Editing a minibinder against a bacterial FMN reductase

The target is a bacterial NADPH-dependent FMN reductase: MLKIAIIIGSTRPGRRGEAIARWVHEIAQKRNDAVYELVDIAAFNLPLYDEPNPPVLSRYTKPHTLAWSEAIKSFDGFVFVTPEYNHAIPGALKNAIDYLFNEWKDKAAGIVSYGGGTGGARAAENLRLILGELHVADVRAQVTLSVFTDFENYSILKPAPHQEAAVNTLFDQVIAWSGALKVLR

The starting design is a helical minibinder of 70 residues: MKREKLLSLDEVLRELRILISGLDPEERRRILAMMREYYKEDPEAANDFLDAIQEEGPDSIKEIIAQFLI

A model of the two together, with the target as the first chain:
């Protein structure tokens, strides 16, 4: 059975990404097509990138890198839950991505972004460029959540009715592509 | 360290009501509800948030709120 990581792509105290990722995970748990796990980048305590060897060599020296590598290596595909910080993904998410290479490769990904009026769409486009370098197949479906329309009083996550269907469309594509790409591994 | 006097919740809400008076009633209600909850969590941060809104002006309120929440 395929194993899919739902990655919490921010680290700040009070991040809305934790609630969003848990909501995405609740939808995933109603499916019978894969094992879905939450992966919180904050839990790995990654310092600013500190490996002496380029990630393509997979010659890691630090305990935090080895733990992160072991976690990401175990998944067949990913769903990134990310805010838009300054038109991009958070520095913390970029840093976590930068640590590895082969662990990402030949796997599918979907993006759940959030932000202001654009729902974090600029961060999603930024992430698609990054995933392309890593040999990750980003699916066409995308979920964009707005703090103006998907939150009650700008604080409590209350997704608009169409968003659950959008999440399921995203998972359908991630599962299909993750299954197809698994033959390369 | 010199400290400005913190505005009370009522004072913060009063000032905020003036700043957002141009927004529609539902937007005003949501912003005031958000500020009330934020003040309970951290009164000093709520005062700073009011100051940021005053500095940027009322036309930027929703963008500032979005930056705050992400």
């Amino acid at each position: 059975m395929l194993k899919i990581a739902i990655i919490i792509g921010s680290t700040r105290p009070g991040r809305r990404g934790e609630a969003i990722a848990r909501w995405v995970h609740e939808i995933a748990q109603k499916r019978n097509d894969a094992v879905y796990e939450l992966v919180d980048i904050a839990a790995f305590n990654l310092p600013l990138y500190d490996e002496p060897n380029p990630p393509v060599l997979s010659r890691y020296t630090k305990p935090h890198t080895l733990a992160w590598s072991e976690a990401i290596k175990s998944f067949d595909g990913f769903v990134f839950v990310t805010p838009e910080y300054n038109h991009a993904i958070p520095g913390a998410l970029k840093n976590a991505i930068d640590y590895l290479f082969n662990e990402w490769k030949d796997k599918a990904a979907g993006i759940v972004s959030y932000g202001g009026g654009t729902g974090g769409a600029r961060a999603a486009e930024n992430l698609r460029l990054i995933l392309g370098e890593l040999h990750v197949a980003d699916v066409r479906a995308q979920v964009t959540l707005s703090v103006f329309t998907d939150f009650e009083n700008y604080s409590i996550l209350k997704p608009a009715p169409h968003q659950e269907a959008a999440v399921n469309t995203l998972f359908d594509q991630v599962i299909a592509w993750s299954g197809a790409l698994k033959v390369l591994r | 360290m010199k400290r400005e006097k913190l505005l009370s919740l009522d004072e913060v809400l009063r000032e905020l009501r003036i700043l957002i008076s141009g927004l529609d009633p539902e937007e005003r209600r949501r912003i005031l509800a958000m500020m009330r909850e934020y003040y309970k969590e951290d009164p000093e941060a709520a005062n700073d948030f009011l100051d940021a809104i005053q500095e940027e002006g009322p036309d930027s309120i929703k963008e500032i709120i979005a930056q705050f929440l992400i």

The target site is built mostly from loops. It includes the positively charged Arg12 and Arg16, a patch formed by Pro83, Tyr85, Tyr114, Gly115 and Gly116, and a stretch carrying Val147, Phe148, Asn153, Tyr154, Ser155 and Ile156.

All structures and binding effects here are computed predictions, not experimental results. Each step edits the best design so far, the incumbent. Edits arrive in groups, so explanations for individual ones are inferences.

Step 1 makes R29K, R30A, I65Y and I70Y, and the set is predicted to be damaging. It removes a positive charge from helix 2 and adds aromatic rings near the binder's tail. Neither the start nor this variant can be placed reliably on the target, so contacts offer no explanation.

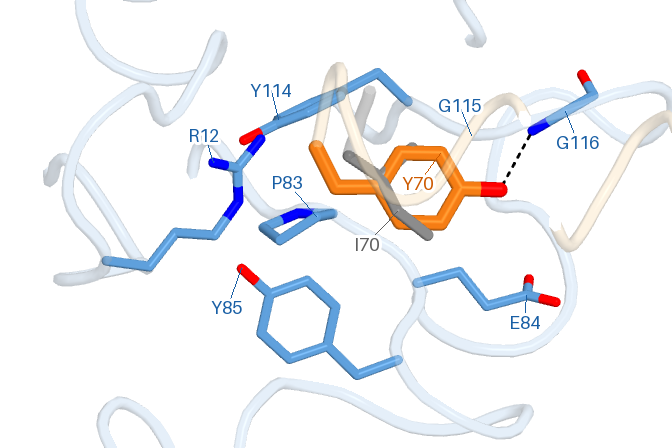
I70Y near target Arg12, Tyr85 and Tyr114, with the old side chain gray, the new one orange and target residues blue. The close-ups each come from a single predicted structure, whose polar contacts are dashed; the discussion ignores those that don't recur across predictions.

Step 2 pairs K62L with I70K and is predicted to bind more weakly. In effect, a lysine moves from helix 4 to the binder's last position. How the binder sits remains uncertain.

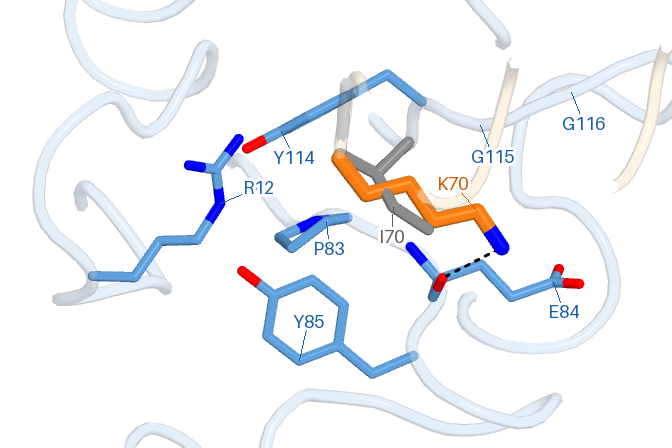
I70K beside target Pro83, Glu84, Tyr85 and Tyr114.

In step 3, I65V and L69K are predicted to be damaging. Both reduce the hydrophobic surface of helix 4, though without a dependable pose the loss cannot be traced to any contact.

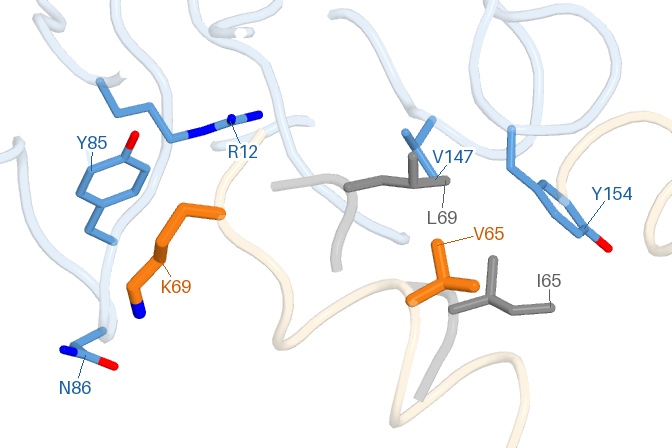
L69K and I65V near target Arg12, Val147 and Tyr154, with the old binder laid onto the new pose.

Step 4 tries M34Q with I65V, and weaker binding is predicted. One side chain becomes more polar and the other shorter, and the binder's placement is still unresolved. The start remains the incumbent.

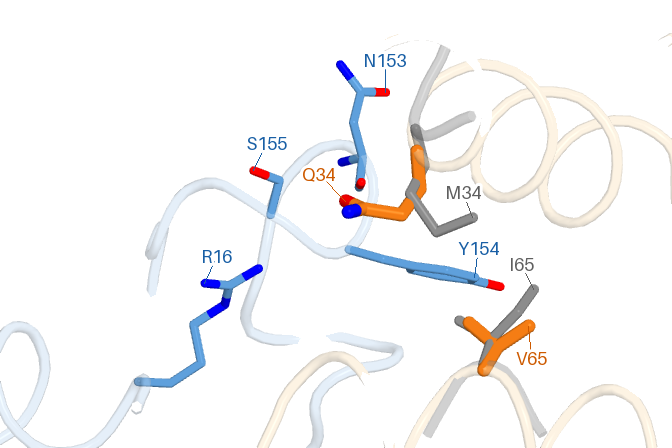
M34Q and I65V with target Arg16, Asn153, Tyr154 and Ser155.

Step 5 brings E37V and E56Y, which are predicted to be advantageous. The binder now takes a defined position, with its Val37, in helix 2, against target Ser155. A small nonpolar group may suit that spot because a carboxylate is costly to strip of water. Binder Tyr56, in helix 3, makes no lasting contact, though it could help indirectly. Both edits carry forward.

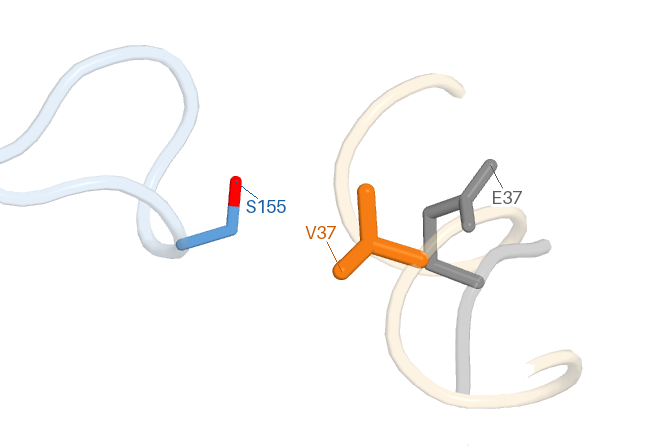
E37V next to target Ser155.

Step 6 combines M34S and L69F, and the variant is predicted to bind more weakly. Binder Met34 lies against target Tyr154, whereas serine meets target Asn153. The new Phe69 still touches target Tyr154 but gives up leucine's packing on target Arg16 and Val147. Target Tyr154 also loses hydrogen bonds from binder Glu27 and Arg30 and contact with binder Ile31. This loosening may outweigh the new contacts made by binder Ile65 and Ile70.

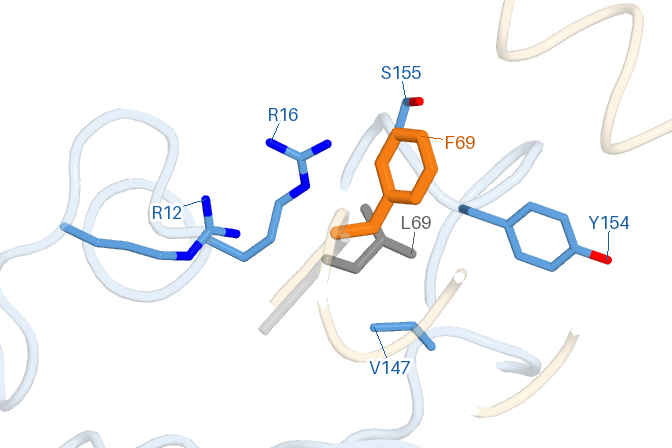
L69F among target Arg12, Arg16, Val147 and Tyr154.

In step 7, D24P and M34S are predicted to be damaging. Binder position 24, in a loop, has no stable contact either way. Binder Ser34 only grazes target Asn153 and Tyr154, and the hydrogen bond from binder Arg30 to that tyrosine disappears. Serine is plausibly too short to fill the space methionine leaves.

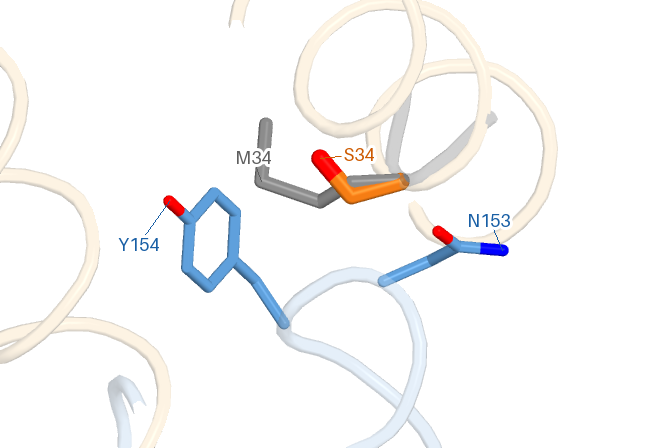
M34S beside target Asn153 and Tyr154.

Step 8 introduces R30Q and I65L, with weaker binding predicted. In the incumbent, Arg30 hydrogen bonds to target Tyr154 and to the backbone of target Phe148 and Phe151, while binder Ile65 rests on the same tyrosine. Both edits therefore alter partners of one aromatic ring, which may be why the variant has no settled pose.

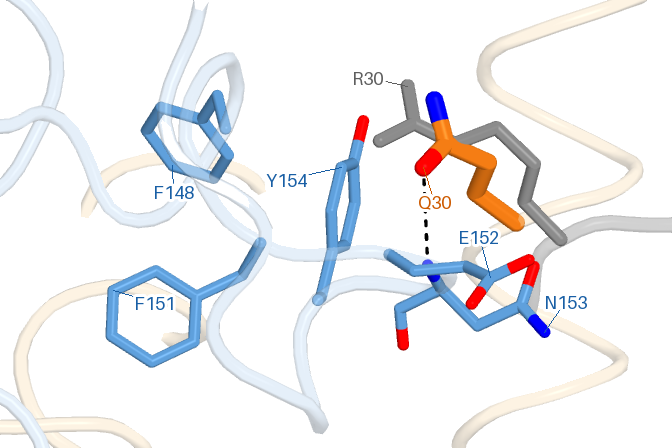
R30Q with target Phe148, Phe151 and Tyr154.

Step 9 makes E27D, V37K, K62G and I65V, a group predicted to be severely damaging. It shortens binder Glu27 and Ile65, both partners of target Tyr154, removes the side chain lying on target Phe148, and puts a charge where valine meets target Ser155. Glycine may also destabilize helix 4. The resulting complex is too uncertain to read new contacts from.

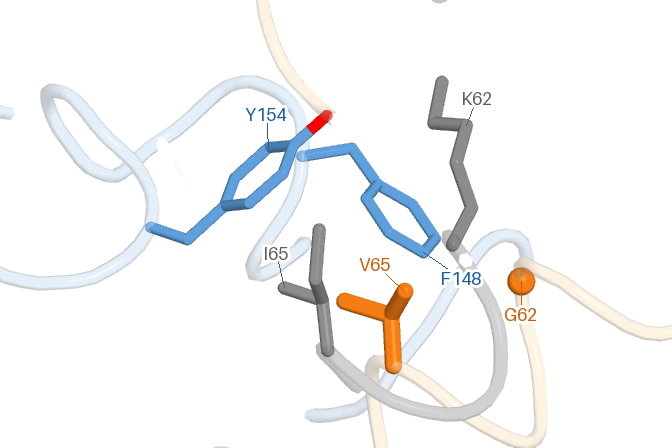
I65V and K62G near target Phe148 and Tyr154.

Step 10 pairs R30K with A66V and is predicted to bind more tightly. Binder Lys30 gives up arginine's hydrogen bonds and lies against target Asn153 and Tyr154. In helix 4, Ala66 reaches only target Phe148, while the larger valine also reaches target Gly116 and Val147, probably filling spare room. Elsewhere, binder Glu41 gains a salt bridge with target Arg16, and binder Ile70 settles against target Pro83 and Tyr114. The gains appear to repay the lost hydrogen bonds, and this design becomes the incumbent.

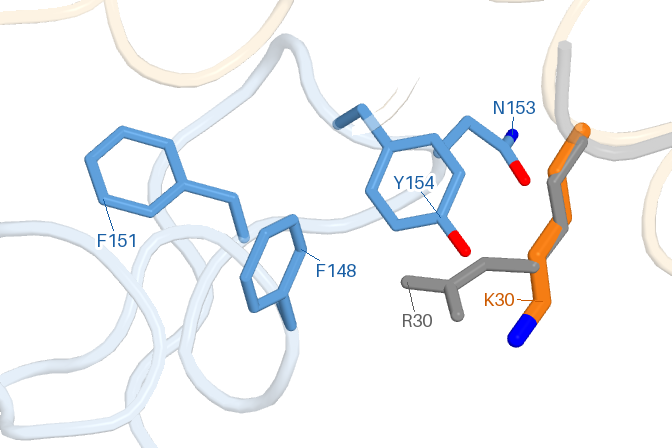
R30K with target Phe148, Phe151, Asn153 and Tyr154.

In step 11, L69D and I70V are predicted to be strongly damaging. Binder Asp69 forms a salt bridge with target Arg16, but loses leucine's contact with target Tyr154 and its backbone hydrogen bond to target Arg12. Binder Glu27 and Tyr38 also lose contacts around that tyrosine. Since binder Val70 keeps isoleucine's partners, suspicion falls on the aspartate: a new charge pair need not make up for lost hydrophobic packing.

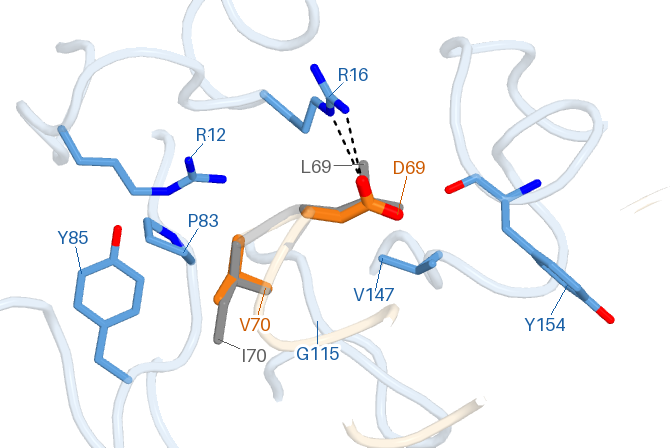
I70V and L69D among target Arg12, Arg16, Tyr85 and Tyr154.

Step 12 tries K30Y, K62R, F68Y and I70L, and much weaker binding is predicted. All four positions touch the target in the incumbent, where the backbones of Phe68 and Ile70 hydrogen bond to target Arg12 and Tyr85, respectively. A bulky ring at 30 or different branching at 70 might spoil the fit, but no trustworthy pose remains to show the cause.

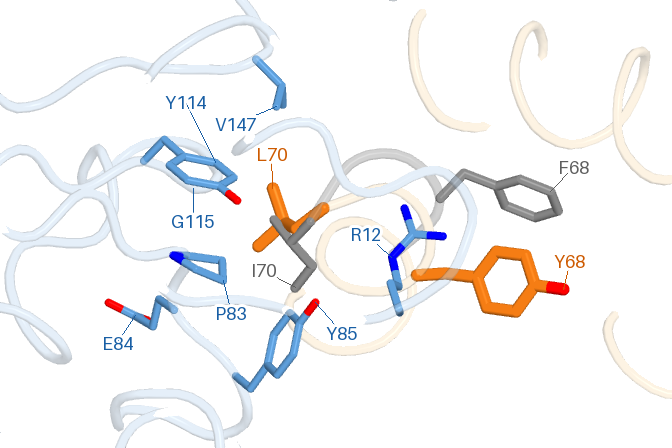
I70L and F68Y near target Arg12, Pro83, Tyr85 and Tyr114.

Step 13 brings E41H and K62P, which are predicted to be damaging. Histidine drops the salt bridge between binder Glu41 and target Arg16 and finds no replacement. Binder Pro62 still touches target Phe148, but proline lacks a backbone amide hydrogen and may distort helix 4. Binder Ile31 also comes away from target Tyr154.

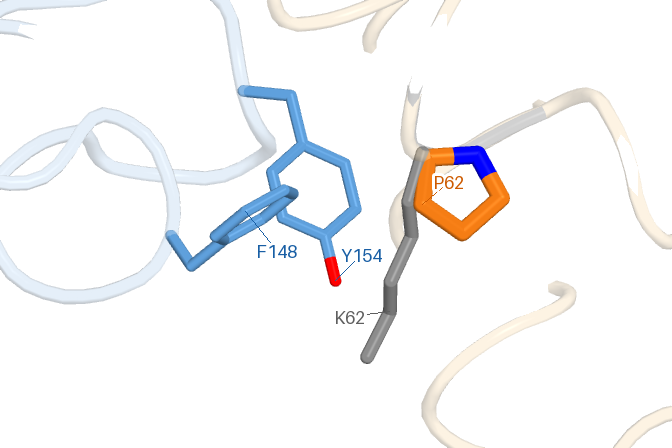
K62P beside target Phe148 and Tyr154.

With K30V, I65F, V66Y and L69Q, step 14 is predicted to bind far more weakly. Three edits replace partners of target Tyr154, and the other puts a large ring where valine fits against target Gly116, Val147 and Phe148. Crowding is a reasonable guess, although the variant cannot be positioned with confidence.

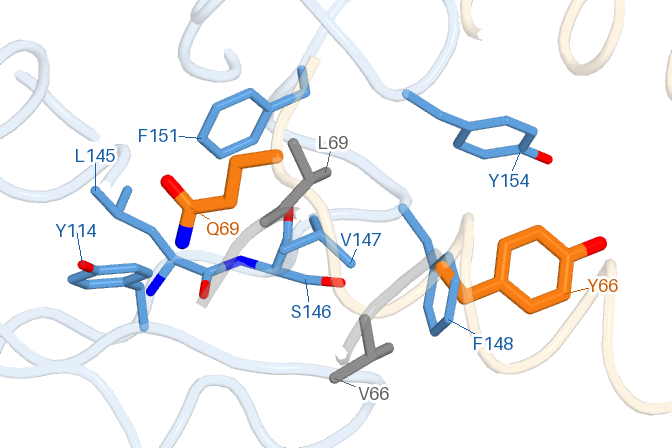
L69Q and V66Y near target Val147, Phe148 and Tyr154, with the variant laid onto the earlier design's pose.

Step 15 makes I31V, P43K, K62R and L69F, and the set is predicted to be advantageous. Binder Arg62 keeps lysine's contact with target Phe148, as suits a long cationic side chain beside an aromatic ring. Binder Phe69 lies against target Arg16 and Ser155, letting go of target Arg12, Val147 and Tyr154. Binder Val31 only brushes that tyrosine, and position 43, in helix 3, has no persistent contact before or after.

Binder Glu27 and Met34 leave target Tyr154 too, the methionine moving to target Asn153. Meanwhile, binder Ile70 gains a backbone hydrogen bond to target Tyr114 and contact with target Gly115, so a better anchored tail may compensate. L69F and K62R each appear in an earlier losing set, suggesting that accompanying edits matter. All four carry forward.

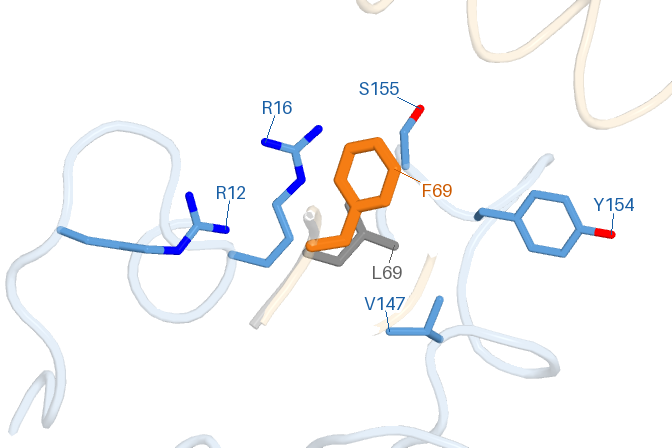
L69F with target Arg16, Val147, Tyr154 and Ser155.

Step 16 pairs M34S with S60N and is predicted to bind much more weakly. Binder Ser34 still touches target Asn153, and loop position 60 holds no steady contact as either residue. Yet binder Ile70 loses its backbone hydrogen bonds to target Tyr85 and Tyr114. The local contacts do not explain this; the binder may shift as a whole.

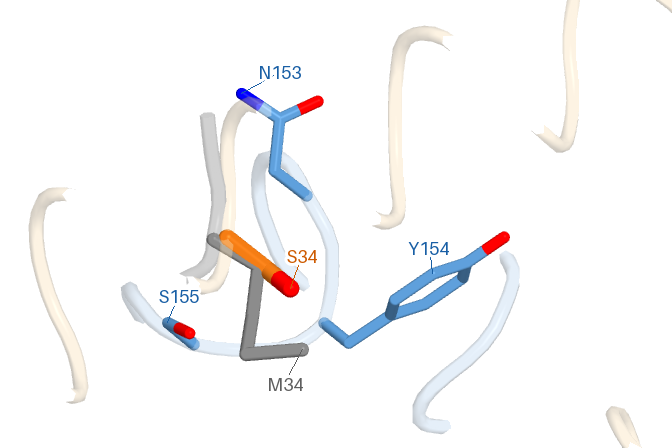
M34S near target Asn153, Tyr154 and Ser155.

The best design overall comes from step 15 and is predicted to bind far more tightly than the start, with a confidently modelled interface. It carries R30K, I31V, E37V, P43K, E56Y, K62R, A66V and L69F.

Its sequence is: MKREKLLSLDEVLRELRILISGLDPEERRKVLAMMRVYYKEDKEAANDFLDAIQEYGPDSIREIIVQFFI

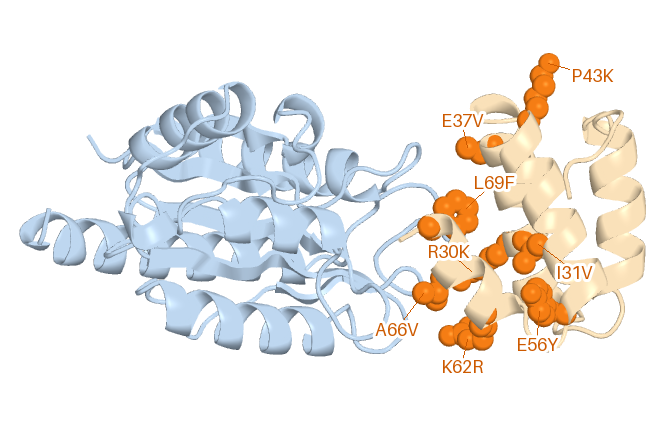
The final complex, with the target pale blue, the binder pale orange and side chains that differ from the start as orange spheres.

For this target, the predictions favor a binder that grips with two helices and its tail, though no edit is tested alone. On helix 2, they favor the long, flexible Lys30 and Met34 against target Asn153, with the lysine also reaching target Tyr154. Further along, they prefer a compact nonpolar Val37, which ends up on target Ile156, and an acidic Glu41 opposite target Arg16.

On helix 4, they favor a long cationic residue at 62 against target Phe148, isoleucine at 65 on target Tyr154, valine at 66 by target Gly116 and Phe148, and a large hydrophobic residue at 69 against target Arg16. The binder's backbone contributes too, bonding from Phe68 to target Arg12 and from Ile70 to target Tyr85 and Tyr114. The predictions disfavor sets that put serine at binder position 34, charge at 37 or 69, glycine or proline at 62, or a bulky ring at 30 or 66, and every tested set that replaces binder Glu41, Ile65 or Ile70.